# Minibinder design against a Burkholderiales FAS1 domain protein

This site on a FAS1 domain-containing protein from Burkholderiales mixes two kinds of chemistry. Methionine, alanine, phenylalanine and valine form a nonpolar, mostly helical surface, with lysines and acidic residues around it. A binder has to cover the greasy part while accommodating charges of both signs.

Target sequence: MKTHSLPALLFAATLALSAGTANASDLVDTADTSGGFKMFLASVKAAGMTDSLRHQGPFTVFAPSDEAFAKLPEGEVESLMKDKAKLARMLSRHIVPGKLLVAEVKPGPVKTIQGDSIKLTSDNGMITVDGARVTQSDLKADNGVIQVIDKVILP

Starting binder, 68 residues in three helices: MARRREFRAMFEAMSEALGMDIDDLIEFYRLRVRRLRARGRERSAEYYEDLVEYLEEERRRRRRRRRR

Here is the predicted structure of the unmutated complex.
């Protein structure tokens, strides 16, 4: 019986860490629940990377918000979606092996899951990743962590 | 808007590639319009505003079909 719009709001107010289901939230679930990552998650699915982000890791995912995608040059989003190989290469620059909390970030290059490098900076608490600013940090998932960024990282 | 064929092809490609529904695409392209206007890119903003209008019309057509 699914009558209902039960007090789902009340559960949200309980911080979603209720013991009943608190054990599992993979990187995909965490991004989906946070909201504002529809373009990123759709891109992950289109590139065939959903199962990796659900079941592999640990990863640090530098997830661009929907607003970050809206900053891409005119036609670039559409161009990426027409070319799966280009899309996968772009997405792979957003995923780093290991769990990097912002307090543990060391300036310098880190290798992505594709083996190329992206550059982290840390200056007075402001973290950037290849020039993209982390705007919300340490969204924890069972298999990693999400750092929200304000631009899409391009190769 | 003489670009309706282009907009339909774009909508179908984005919907197929991403699995995003028409409401999500409208929301995304509205963000794009707002961003372009904030940077003074009016001609580009008008292009995407026309795309949003196309998508809104398409959403309305789909709502009418569901009445059948």

All structures and outcomes here are model predictions, and none has been checked by experiment. Each mutant is built on and compared with the template, the best design so far. Substitutions are always in the binder, and target residues are identified as such.

Mutant 1. Valine replaces Leu18, which packs against target Met39, Ala42 and Met81 from the first helix, and lysine replaces Leu36, which touches target Glu74 from the second. The ranking is essentially unchanged, and the template stays. Val18 meets target Ala46 and Met81, Lys36 has no steady partner, and binder Ala13 gains contact with target Lys82. Position 18 seems to tolerate a smaller nonpolar group.

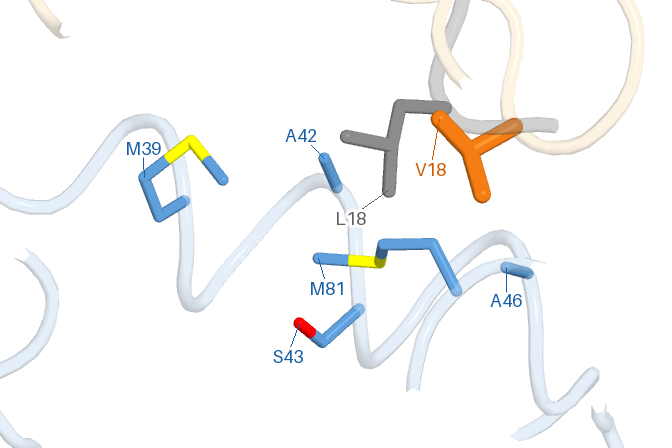
Valine in place of Leu18 near target Met39, Ala42 and Met81, with the old side chain gray, the new one orange and target residues blue. Here and below, any dashes link polar atoms that lie close in one sampled model; some don't hold up in repeat predictions, and the text doesn't count them.

Mutant 2. The second helix takes histidine in place of Phe28, which contacts target Met39, Phe69, Ala70 and Val77, and phenylalanine in place of Leu31, which lies against target Asp66 and Glu67. The calculation strongly disfavors the pair. No reliable binding mode emerges. A polar ring may suit the nonpolar patch poorly, or position 31 may lack room for phenylalanine.

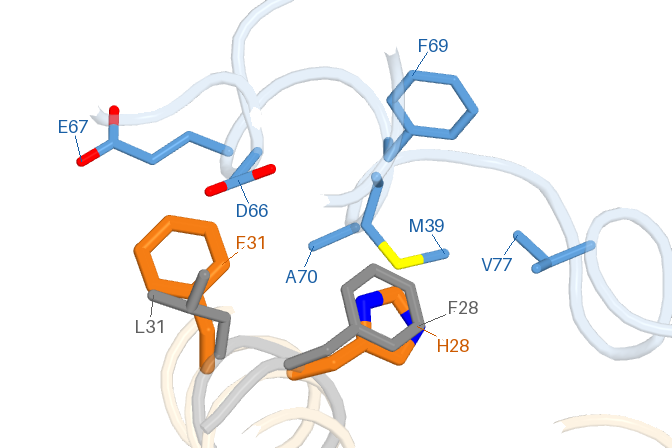
Histidine at 28 and phenylalanine at 31, with target Met39, Asp66, Glu67, Phe69, Ala70 and Val77.

Mutant 3. Valine replaces Arg32, a second-helix residue that only grazes the target between Phe69 and Glu78, and glycine replaces Arg67, which makes no steady contact from the binder's tail. This mutant ranks far better and becomes the template. Val32 packs on target Ala70, Gly67 stays clear, and binder Tyr48 stops packing on target Glu74. A compact nonpolar group plausibly fits here better than a long charged one, though the two substitutions are not tested apart.

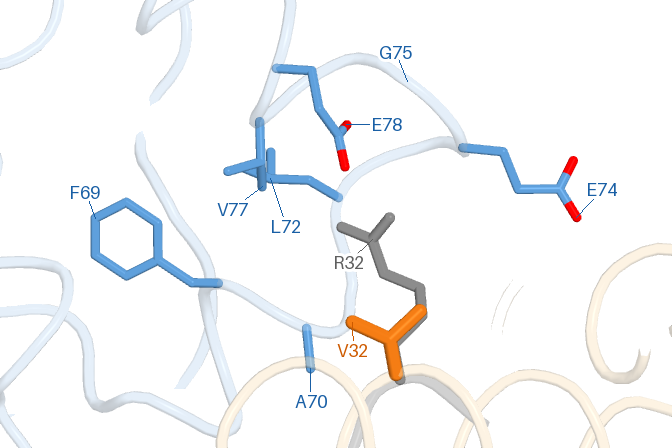
Valine in place of Arg32, with target residues including Phe69, Ala70 and Val77.

Mutant 4. Valine replaces Met20, a loop residue resting on target Lys38, Met39 and Ala42, while arginine replaces Glu27, a salt-bridge partner of that lysine. The result ranks worse and is dropped. Val20 hardly reaches target Ala42, and Arg27 holds no contact. Lost packing and a reversed charge could both contribute.

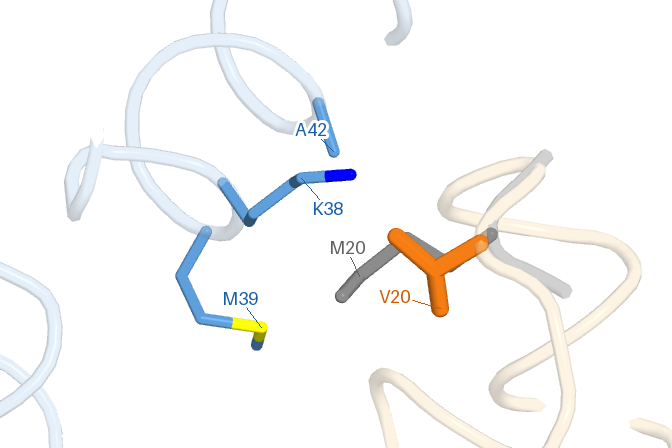
Valine in place of Met20, with target Lys38, Met39 and Ala42.

Mutant 5. Glutamine stands in for Glu27, paired with target Lys38, and asparagine for Leu36, packed on target Glu74. The calculation shows no real preference, so the template remains. Neither amide makes a steady contact, and at target Glu74 binder Arg41 loses its salt bridge while binder Tyr48 resumes packing. The Glu27 bridge looks dispensable, which points to Met20 or the added positive charge as the trouble in mutant 4.

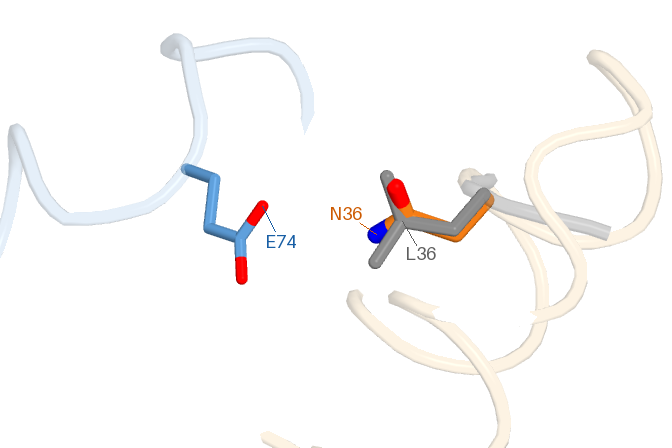
Asparagine in place of Leu36, with target Glu74.

Mutant 6. Serine replaces Met10, which lies on target Glu78 from the first helix, and aspartate replaces Met20, which covers target Lys38, Met39 and Ala42. The pair is disfavored and set aside. Ser10 only brushes target Glu78 and Asp20 has no steady contact; small gains elsewhere evidently do not compensate. Both mutants lacking Met20 rank worse, suggesting that its long nonpolar chain matters.

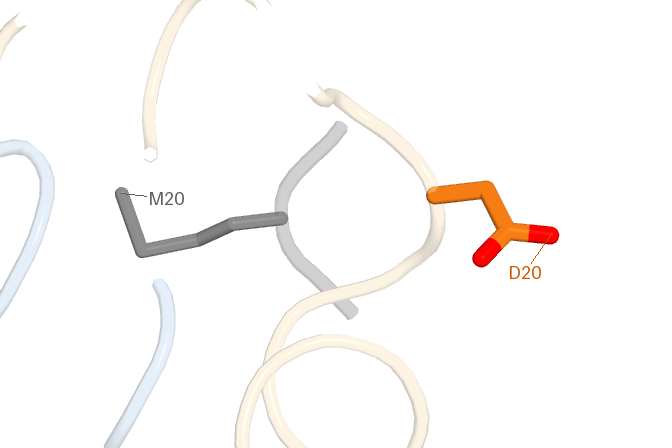
Aspartate in place of Met20, with the old binder laid onto the new pose.

Mutant 7. Two neighbors of target Glu74 change: phenylalanine replaces Leu36, which packs on it, and alanine replaces Arg41, which forms a salt bridge with it from a loop. The mutant ranks level with the template and is not kept. Phe36 retains the packing, Ala41 loses the bridge, and binder Arg39 gains a hydrogen bond to the backbone of target Lys71. The bridge may be worth little, or the new bond may offset its loss.

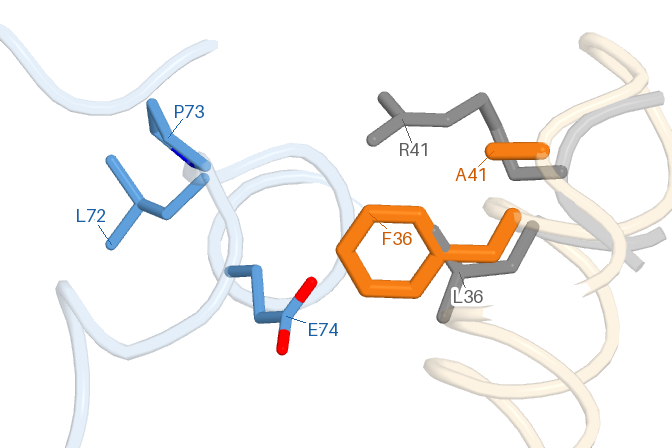
Phenylalanine at 36 and alanine at 41, with target Leu72, Pro73 and Glu74.

Mutant 8. Lysine replaces Leu31, which touches target Asp66, and methionine replaces Tyr48, a third-helix residue hydrogen-bonded to the backbone of target Gly75. This combination ranks far worse. The model cannot place the binder with confidence. Nearby acidic residues might seem to invite lysine, but leucine's shape may matter more than charge; losing the tyrosine could also be responsible.

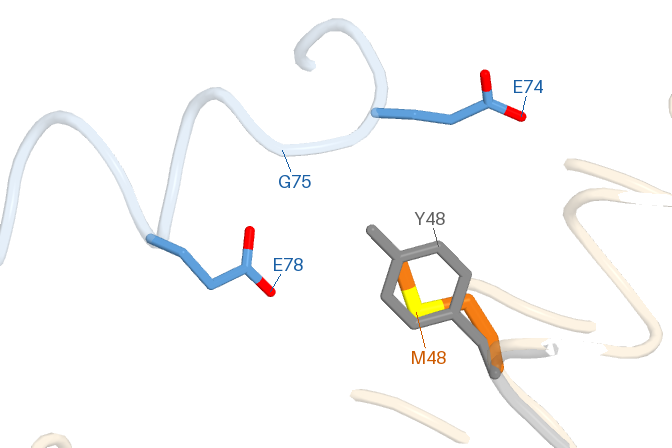
Methionine in place of Tyr48, laid onto the earlier design's pose, with target Glu74, Gly75 and Glu78.

Mutant 9. Serine replaces Arg35, which presses against the like-charged target Lys71 from the second helix, and valine replaces Ser44, which hydrogen-bonds to target Glu74 from the third. The calculation favors this mutant, making it the new template. Ser35 packs on target Ala70 and hydrogen-bonds to its backbone, Val44 packs on target Glu74, and binder Arg39 now touches target Lys71. Relief of charge repulsion is a likely reason, although the valine may share the credit.

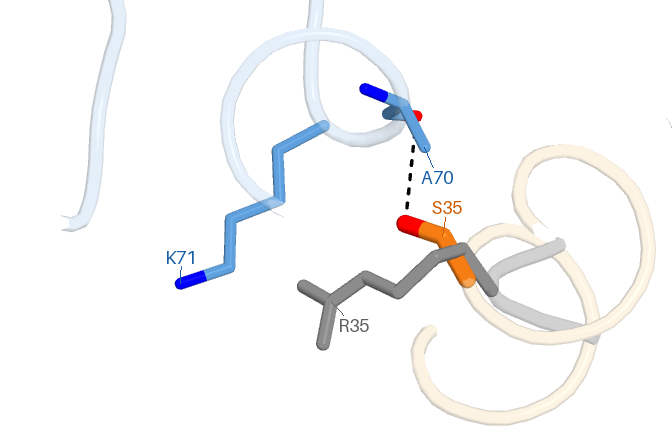
Serine in place of Arg35, with target Ala70 and Lys71.

Mutant 10. Tyrosine replaces Leu31, which sits against target Asp66 and Glu67, and leucine replaces Val32, which rests on target Ala70. The pair is heavily disfavored. No dependable pose is found, perhaps because larger side chains at adjacent positions keep the second helix from seating.

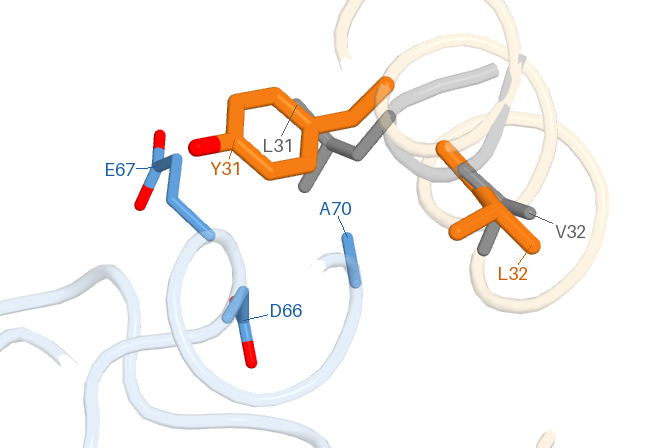
Tyrosine at 31 and leucine at 32, laid onto the earlier design's pose, with target Asp66, Glu67 and Ala70.

Mutant 11. Glutamates replace Ala9 and Ala38, in the first and second helices, neither in steady contact with the target. The ranking barely moves, and the template stands. Neither glutamate finds a partner, so these positions appear to accept charge readily.

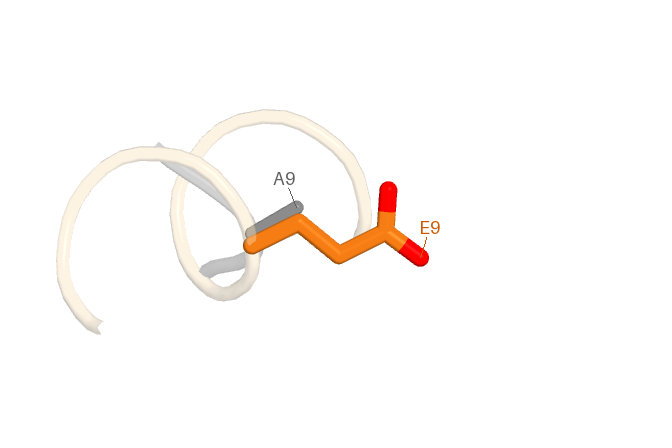
Glutamate in place of Ala9.

Mutant 12. Glutamate replaces Leu31, beside target Asp66 and Glu67, and phenylalanine replaces Tyr48, which now packs on target Glu74. The design ranks far worse. The binder adopts a different pose, with Glu31 out of contact and Phe48 on target Asp66, Glu67 and Ala70. Repulsion between carboxylates may drive the move, though the missing hydroxyl cannot be excluded.

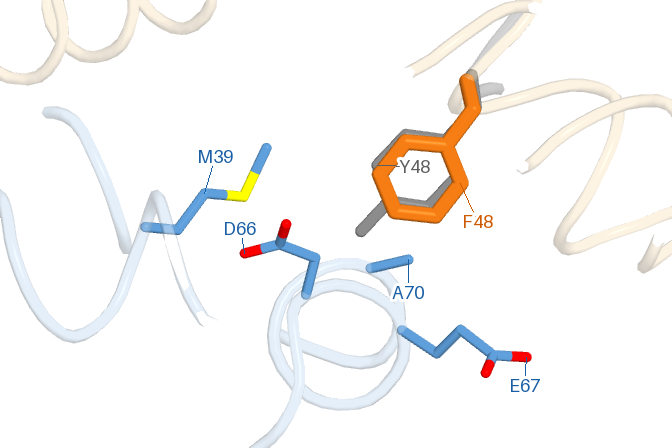
Phenylalanine in place of Tyr48, with the old binder laid onto the new pose and target Met39, Asp66, Glu67 and Ala70.

Mutant 13. The first helix receives tyrosine in place of Phe11 and serine in place of Ala13, neither of which steadily touches the target. The calculation is indifferent, and the template is retained. Tyr11 stays clear and Ser13 just grazes target Lys82, so the added hydroxyls seem to contribute little.

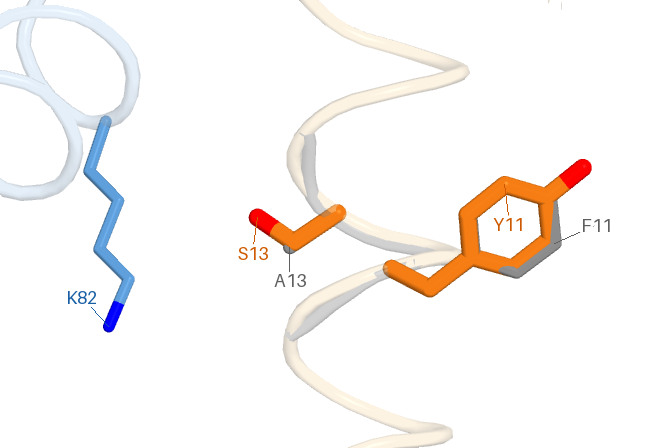
Serine at 13 and tyrosine at 11, with target Lys82.

Mutant 14. Tyrosine again replaces Phe11, now with phenylalanine in place of Tyr47 in the third helix; both original rings lack steady target contacts. This too ranks about the same and is not adopted. The new rings also stay off the target, which probably explains the tolerance.

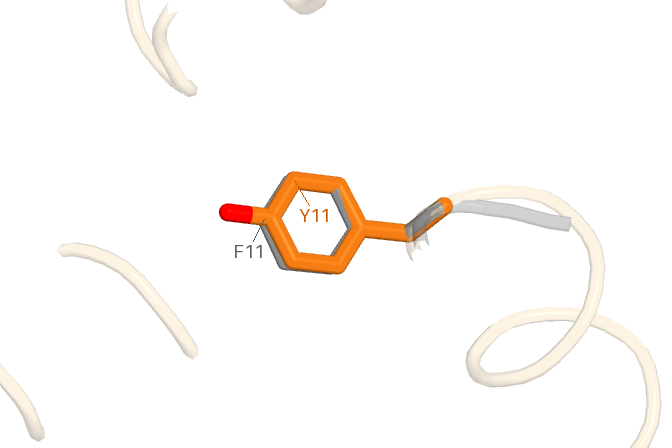
Tyrosine in place of Phe11.

Mutant 15. Lysine replaces Arg41, the salt-bridge partner of target Glu74, and glycine replaces Asp50, a third-helix residue with no steady contact. No appreciable difference results, and the template holds. Lys41 preserves the bridge and Gly50 remains uninvolved, leaving the interface chemistry much as before.

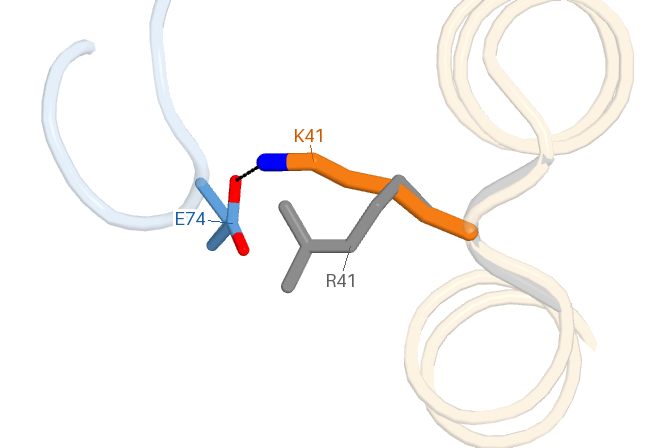
Lysine in place of Arg41, with target Glu74.

Mutant 16. Isoleucine replaces Met10, which packs on target Glu78, and glycine again replaces the noncontacting Asp50. The ranking is comparable, so neither is carried forward. Ile10 scarcely touches target Glu78, while binder Tyr29 gains packing there. Met10 thus seems replaceable, further implicating Met20 in mutant 6.

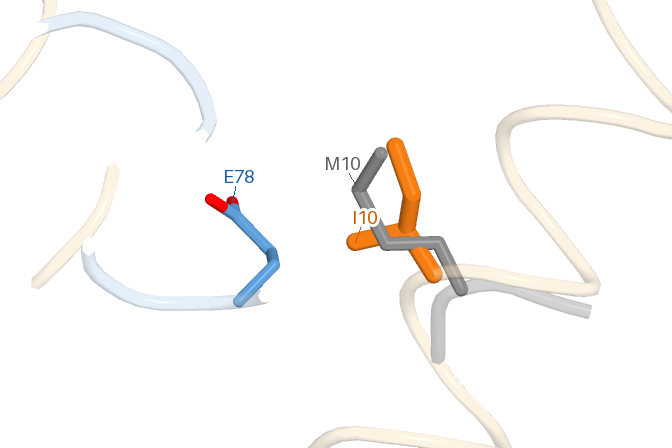
Isoleucine in place of Met10, with target Glu78.

The best design overall is mutant 9, carrying Val32, Ser35, Val44 and Gly67. It ranks far better than the start, and its interface is predicted with confidence.

Final sequence: MARRREFRAMFEAMSEALGMDIDDLIEFYRLVVRSLRARGRERVAEYYEDLVEYLEEERRRRRRRRGR

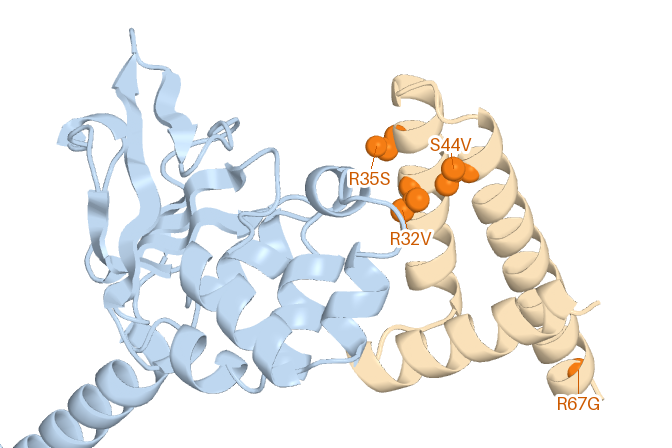
The final complex, with the target pale blue, the binder pale orange and side chains that differ from the start as orange spheres.

The predictions favor nonpolar coverage of the target's center: binder Phe28 against target Met39, Phe69, Ala70 and Val77, a long chain such as Met20 over target Met39 and Ala42, and binder Met14 and Leu18 on target Met81. Near target Ala70 they favor small side chains, valine at 32 and serine at 35. Around target Glu74, binder Val44 and Tyr48 supply packing, while position 36 is permissive and the salt bridge from 41, like that from 27 to target Lys38, appears optional.

Leucine is the safest choice at binder position 31, since every aromatic or charged replacement ranks far worse, though always alongside a second substitution. The calculations also argue against shortening Met20, making position 28 polar, adding bulk at 32, or placing arginine at 35 against target Lys71.